The target is a bacterial NlpC/P60 domain-containing protein.

Target sequence: MHPYDMQRAAAVAEARKWIGTPYHSCADVRGAGVDCGMLIVRVFVDTGLIPAFDPRPYTEDWHLHRSEERYLGFVTDRCTEVKRPRSGDIVVFRYGRCYSHGGIVTSSDPLSMVHAFQPAGLVYEEMVAHNAELAKPTRRPRAFSLWREGER

Starting minibinder sequence: MRYTLADFTGEERELYREFRRAMRRYARAQGVRIPDRHLRRLFVYKYRTSGLSPAEFRRRFLGQ

Folding the sequences together gives this model.
Amino acid sequence: MHPYDMQRAAAVAEARKWIGTPYHSCADVRGAGVDCGMLIVRVFVDTGLIPAFDPRPYTEDWHLHRSEERYLGFVTDRCTEVKRPRSGDIVVFRYGRCYSHGGIVTSSDPLSMVHAFQPAGLVYEEMVAHNAELAKPTRRPRAFSLWREGER
Amino acid sequence: MRYTLADFTGEERELYREFRRAMRRYARAQGVRIPDRHLRRLFVYKYRTSGLSPAEFRRRFLGQ
């Protein structure tokens, strides 16, 4: 039994409690509104896996014509990139010039996640390959883990 | 974008009802609620962006 299996399960269980929460930019209130970034923050903070922090305020148009990797920076400050995501890891997707969307991995092979997805309007769980937008090669997905185990 | 049942064809409406039942079972298992307006929007996203026939959609997303 691995020391991180319980922590990974806690992150997944917490993420699933957010299913059905409507998408709202810059919000972080379960049941009322959340965006893709704040979902990840709330899950890891509320489970005690990372110290409390709040990356807001950030602009509602953070995805437009930005050269800054602000979204990715929040992740890379706290996580290590991995080639093969596992449950509880974070996967991020590129839109245009920046990584600006992500979710919490719930299973691997096939990759599934819980995410707050603006086009769908809510937090839900799905297999990534079944999302027409996120399955595009141009999204160039990258995975990050809070846990350092079995690397490379 | 908001959708009502009037925005669906007869075939889409039946498929949506099946989707809604499946999603409500899943939501109940997770202890959460998903308002109908959000289920309609999610259905439109999944069905209309998939390019799937109703039969293919049932197999992929509804376990049929």
């Amino acid at each position: 039994m691995h020391p991180y299996d319980m922590q990974r399960a806690a992150a997944v269980a917490e993420a699933r409690k957010w299913i059905g929460t409507p998408y709202h930019s810059c919000a972080d209130v379960r049941g009322a509104g959340v965006d893709c970034g704040m979902l990840i923050v709330r899950v890891f903070v509320d489970t005690g896996l990372i110290p409390a922090f709040d990356p807001r305020p950030y602009t509602e148009d953070w995805h437009l014509h930005r050269s800054e990797e602000r979204y990715l920076g929040f992740v890379t400050d706290r996580c290590t990139e991995v080639k093969r995501p596992r449950s509880g890891d974070i996967v991020v997707f590129r839109y245009g010039r920046c990584y600006s969307h992500g979710g919490i991995v719930t299973s691997s092979d096939p990759l599934s996640m819980v995410h707050a997805f603006q086009p769908a309007g809510l937090v839900y769980e799905e297999m990534v390959a079944h999302n027409a937008e996120l399955a595009k090669p141009t999204r160039r997905p990258r995975a990050f883990s809070l846990w350092r185990e079995g690397e490379r | 974008m908001r959708y009502t049942l009037a925005d669906f064809t007869g075939e889409e409406r039946e498929l949506y009802r099946e989707f809604r039942r499946a999603m409500r079972r899943y939501a109940r298992a997770q202890g959460v609620r998903i308002p109908d307006r959000h289920l309609r929007r999610l259905f439109v996203y999944k069905y209309r962006t998939s390019g799937l026939s109703p039969a293919e959609f049932r197999r992929r997303f509804l376990g049929q």

All structures and outcomes here are computed predictions, unconfirmed by experiment.

Could you say whether Y45→R with R60→F is a favourable change to the binder?

Prediction: No, highly unfavourable. In the starting design, the first reference, binder Y45 packs against target F117 and P119 and hydrogen-bonds to N131 and the E133 backbone, while binder R60 touches target H130. The variant cannot be placed reliably. Losing the tyrosine is a plausible cause, though neither substitution is isolated.

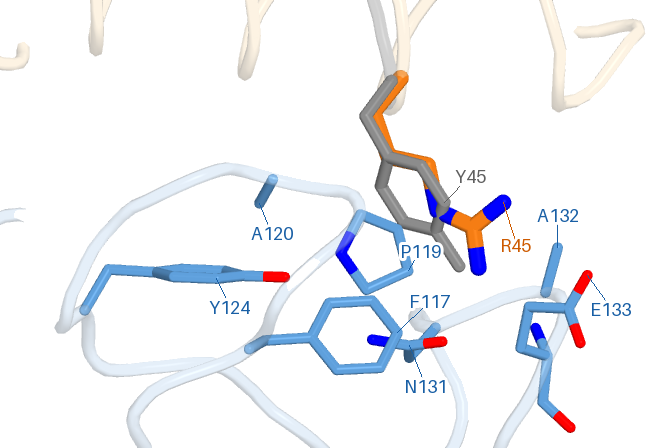
Y45→R overlaid on the reference pose near target F117, P119, N131 and E133, with the old side chain gray, the new orange and target residues blue. In every panel, a dashed line is a polar contact in that particular model; the text goes by what most predictions agree on, which may be fewer bonds.

How would binding shift if the binder took on T49→H?

Prediction: It would likely weaken sharply. Binder T49, in helix 2, only grazes target A132, yet the variant has no dependable binding position. An imidazole ring may be too bulky here.

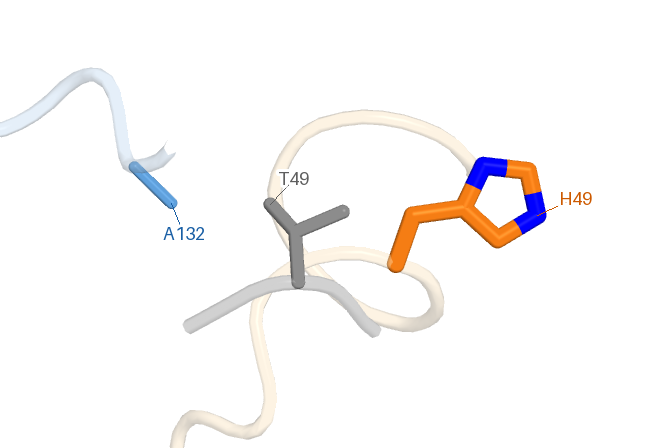
T49→H beside target A132.

Is R41→K with F61→Y something I'd regret ordering?

Prediction: Probably; modelled binding gets worse. Binder K41 still lies against target A120 and G121 but lacks arginine's hydrogen bonds to the Q118 and P119 backbone. Binder Y61 adds a backbone hydrogen bond with target H130, while binder Y45 loses its bond to target E133. The losses may outweigh the gain.

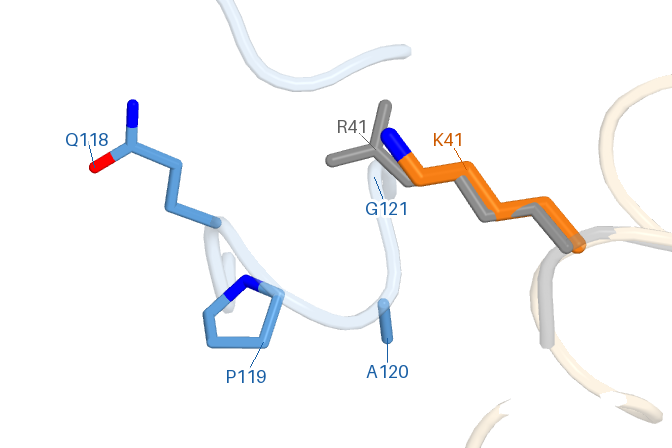
R41→K beside target Q118, P119, A120 and G121.

What do Y26→F and L42→K together do to affinity?

Prediction: They greatly reduce it, leaving no convincing complex. Phenylalanine lacks the hydroxyl with which binder Y26 hydrogen-bonds to target E125, and lysine puts a charge where binder L42 nestles against target L122 and Y124. Either could be responsible.

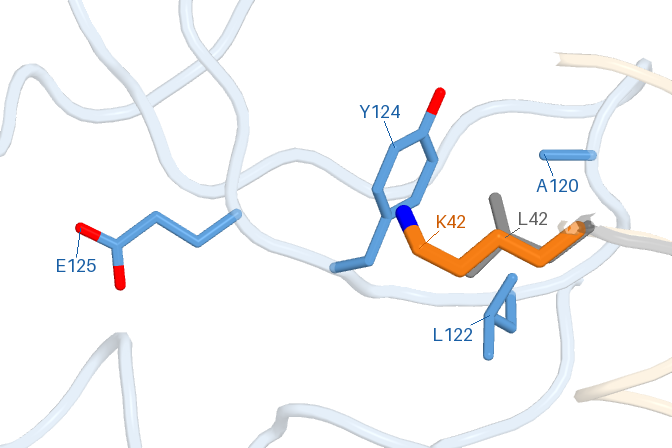
L42→K overlaid on the reference pose near target L122 and Y124.

What's the call on K46→I: keep, cut, or indifferent?

Prediction: Cut; expected binding is far worse. Binder K46, in helix 2, forms a salt bridge with target E126. Isoleucine cannot pair with that charge, which may be why the variant's placement becomes uncertain.

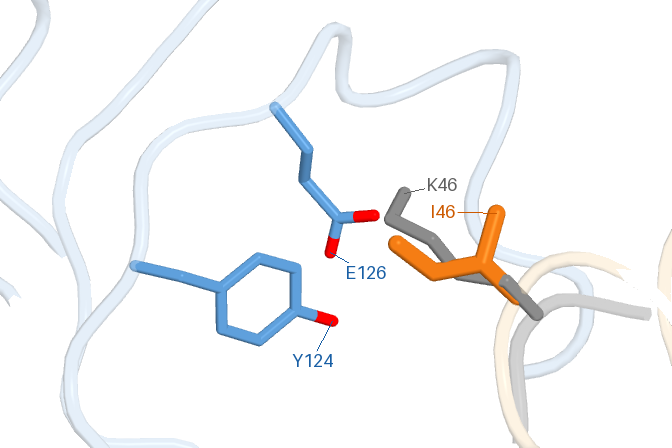
K46→I near target Y124 and E126.

Is A55→E with F61→L favourable for binding?

Prediction: Yes, favourable, and this variant becomes the reference. Both positions are in binder helix 3, where residue 55 makes no lasting target contact and L61 rests on target H130 as phenylalanine did. Binder I34 and R60 lose their respective contacts with target G20 and H130, so the contacts do not explain the gain.

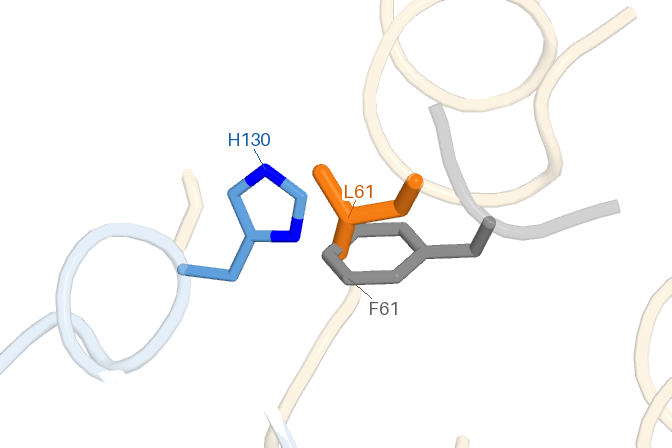
F61→L beside target H130.

How would binding respond to R33→P?

Prediction: It would likely weaken a great deal. Binder R33 only brushes target I19 and G20, but it lies in the loop that carries binder V32 to target K17 and I19. Proline restricts the backbone and may distort that loop; no trustworthy arrangement emerges to check this.

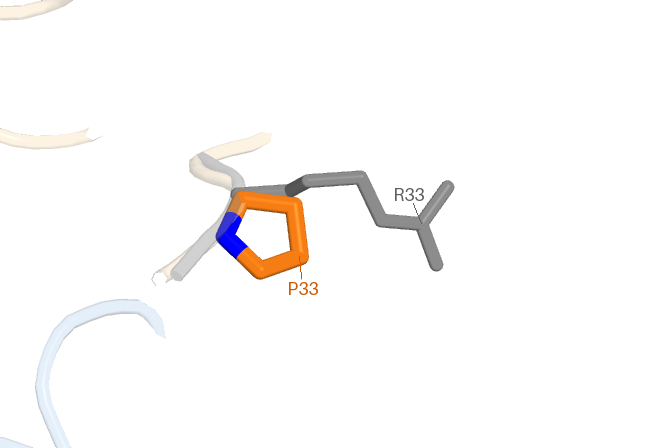
R33→P overlaid on the reference pose, with no target residue close enough to draw.

Would I regret ordering H38→L?

Prediction: No, it improves computed binding and joins the reference. In helix 2, binder L38 keeps histidine's contact with target P22 and also reaches L122, while binder I34 regains target G20. Leucine probably suits this nonpolar patch better than a polar ring does.

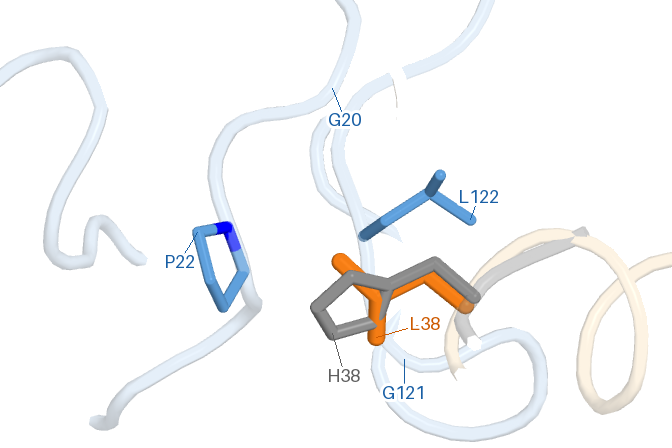
H38→L among target G20, P22, G121 and L122.

What does R25→A do to affinity?

Prediction: It leaves it about the same, and the reference keeps R25. Neither side chain at this helix 1 position engages the target consistently, which fits the lack of effect.

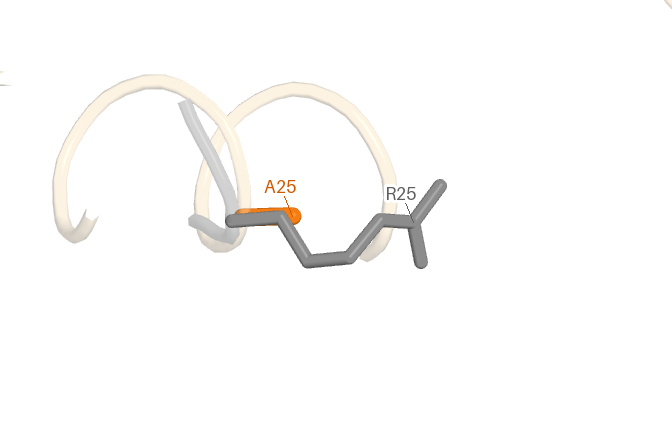
R25→A, with no target residue near enough to show.

Keep, cut, or indifferent on Q30→Y with T49→Q?

Prediction: Cut; modelled binding worsens greatly. Binder Y30 packs against target R16, which glutamine hardly reached, but binder Q49 gives up the light touch on target A132. Binder Y45 shifts its packing from target N131 to A120, and binder L61 leaves target H130. The blame cannot be divided between the substitutions.

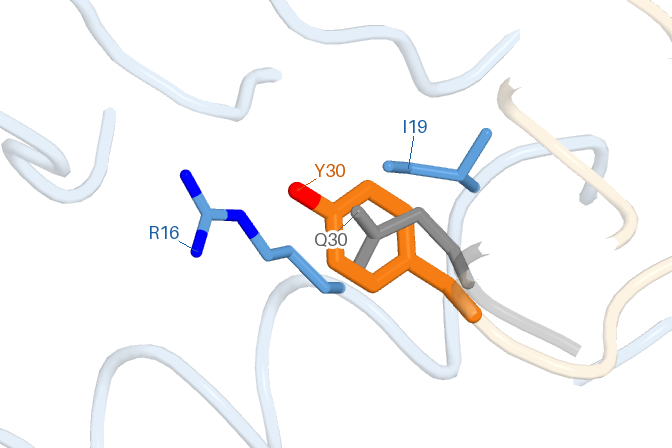
Q30→Y near target R16 and I19.

Could you say whether T49→K is favourable?

Prediction: No, strongly unfavourable. Lysine loses the faint contact with target A132, which hardly explains so large a drop. With histidine and the glutamine-containing variant also faring badly, binder position 49 may need a compact side chain.

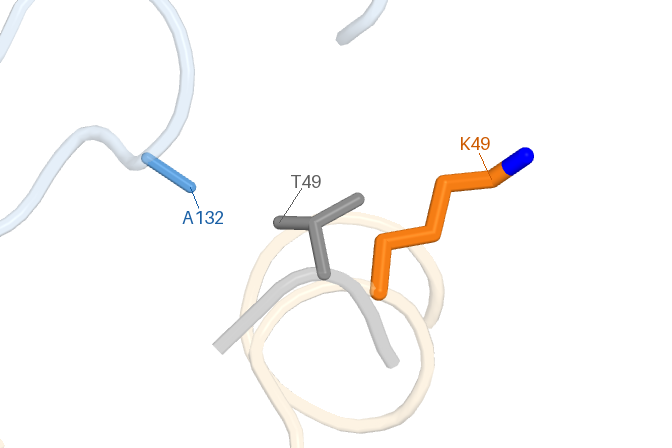
T49→K near target A132.

Which way would binding move with I34→V?

Prediction: It would likely weaken. In the reference, binder loop residue I34 touches target I19 and G20; valine, a carbon shorter, reaches only G20. Binder Y45 gains contact with target A120, apparently too little to compensate.

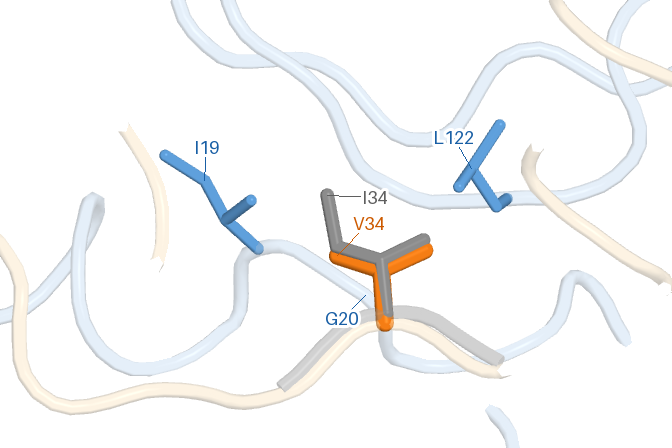
I34→V near target I19, G20 and L122.

Is R41→S with K46→R an order I'd regret?

Prediction: Probably; computed binding gets much worse, with no well-defined complex. Serine is likely too short to replace binder R41 against target Q118, A120 and G121. Arginine at binder position 46 retains the charge that pairs with target E126 but changes its geometry, so it may contribute too.

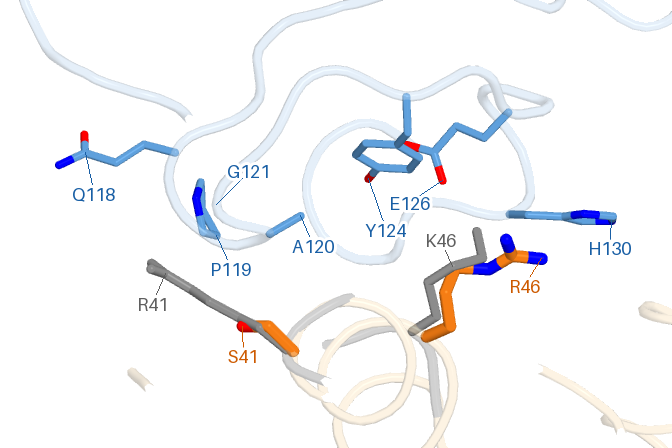
R41→S and K46→R overlaid on the reference pose near target Q118, A120, G121 and E126.

What happens to affinity with L42→Q and K46→I?

Prediction: It falls steeply, and the binder's position is unresolved. Glutamine brings a polar amide to where leucine meets target L122 and Y124, and isoleucine removes the charge facing target E126. K46→I was already very damaging alone, so this says little about L42→Q.

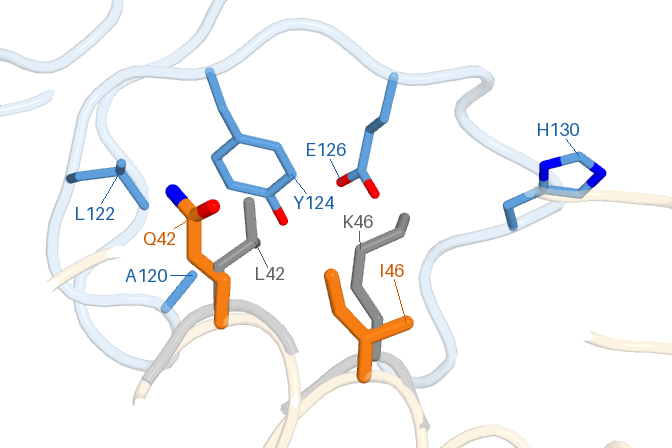
L42→Q and K46→I overlaid on the reference pose near target L122, Y124 and E126.

What's your call on G10→P with L61→H?

Prediction: Keep; expected binding improves, and both enter the reference. Binder position 10, in helix 1, has no persistent target contact before or after. Binder H61 lies against target H130 as leucine did, and binder Y45 gains target A120. Ring-to-ring packing or a stiffer backbone might help, but neither substitution is tested alone.

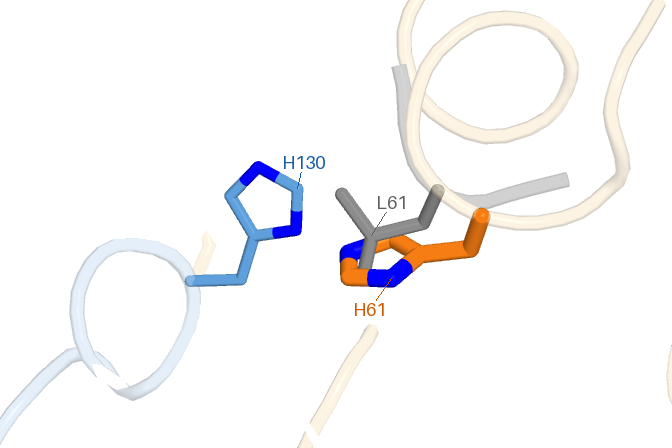
L61→H beside target H130.

Is R41→K on its own a favourable change?

Prediction: Neutral, so the reference keeps arginine. Lysine loses the hydrogen bond to the target Q118 backbone but preserves packing against A120 and G121, suggesting that the bond is dispensable here. The earlier decline with F61→Y may therefore reflect that tyrosine or the different reference.

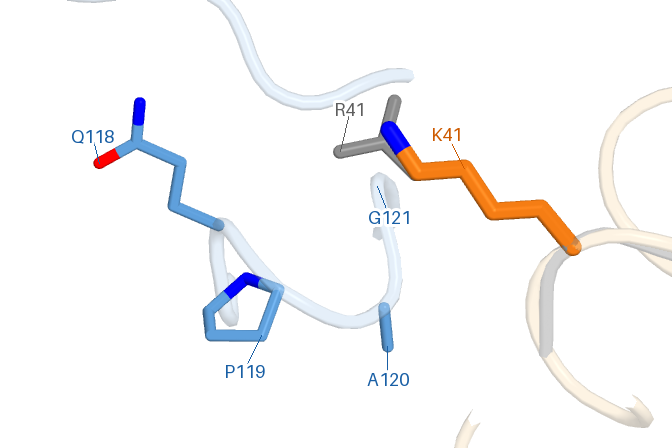
R41→K near target Q118, P119, A120 and G121.

How would binding shift with I34→R and R41→M?

Prediction: It would likely weaken severely, and no credible docking remains. Arginine introduces charge where binder I34 meets target I19 and G20, while methionine removes the charge and hydrogen-bond donor of binder R41, beside target Q118. Either mismatch could account for the loss.

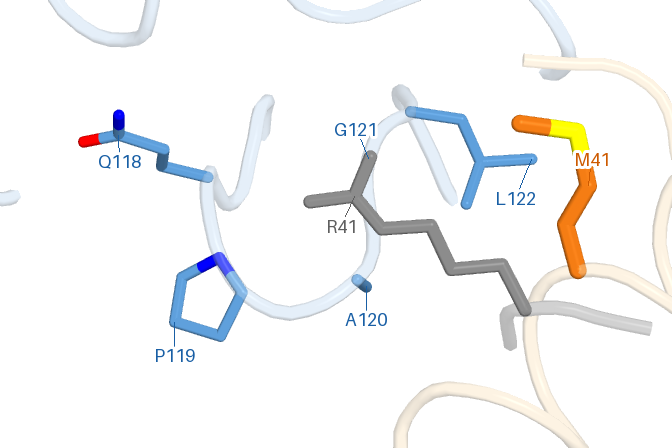
R41→M beside target Q118 through L122.

Would Q30→E with L38→N be an order to regret?

Prediction: Probably; modelled binding gets far worse. Binder E30 packs against target R16, and binder R41 gains a hydrogen bond to the target P119 backbone. However, binder N38 loses target P22, retaining only L122, and binder I34 loses target I19. Poorer nonpolar packing is a likely cause, though Q30→E may share the blame.

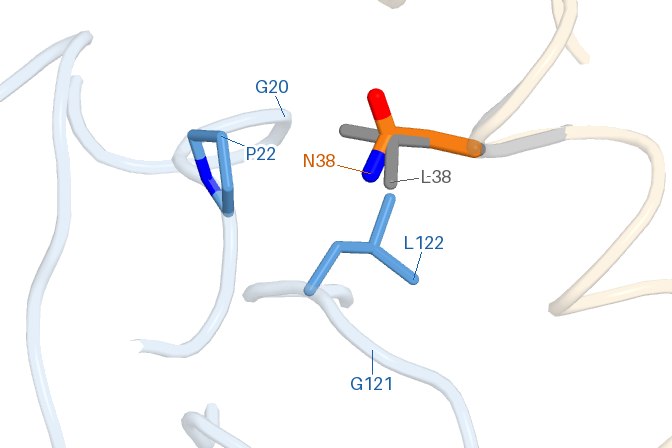
L38→N among target G20, P22, G121 and L122.

Which design comes out best overall?

It carries G10→P, H38→L, A55→E and F61→H, and is predicted to bind far better than the start, with a confidently modelled interface.

Final sequence: MRYTLADFTPEERELYREFRRAMRRYARAQGVRIPDRLLRRLFVYKYRTSGLSPEEFRRRHLGQ

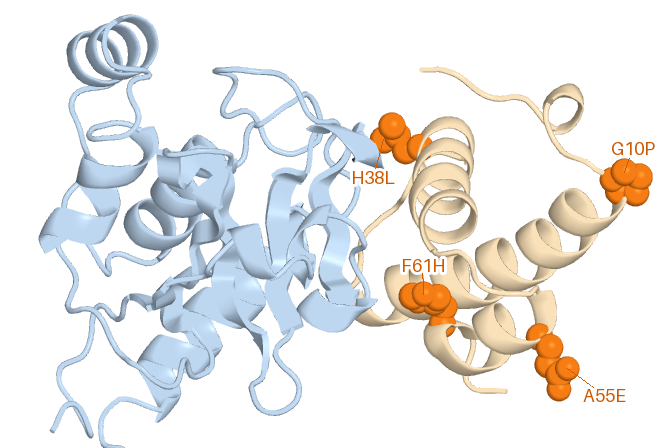
The final complex, with the target pale blue, the binder pale orange and side chains that differ from the start as orange spheres.

What does this target want from a binder?

The predictions favor an interface centred on binder helix 2. Its leucines at 38 and 42 cover target P22, L122 and Y124. Binder Y45 combines aromatic packing around target F117 and P119 with hydrogen bonds to N131 and E133, and binder K46 pairs with target E126. Binder position 41 appears to want a long, positive side chain, arginine or lysine, over target A120 and G121.

Around that helix, the predictions favor nonpolar binder V32 and I34 along target K17, I19 and G20, binder Y26 bonded to target E125, and binder R60 and H61 against target H130. They argue against longer side chains at binder position 49, proline at 33, shortening I34 and removing the charge at 46. Polar replacements at binder positions 34, 38 and 42 also look risky, though that evidence comes largely from paired substitutions.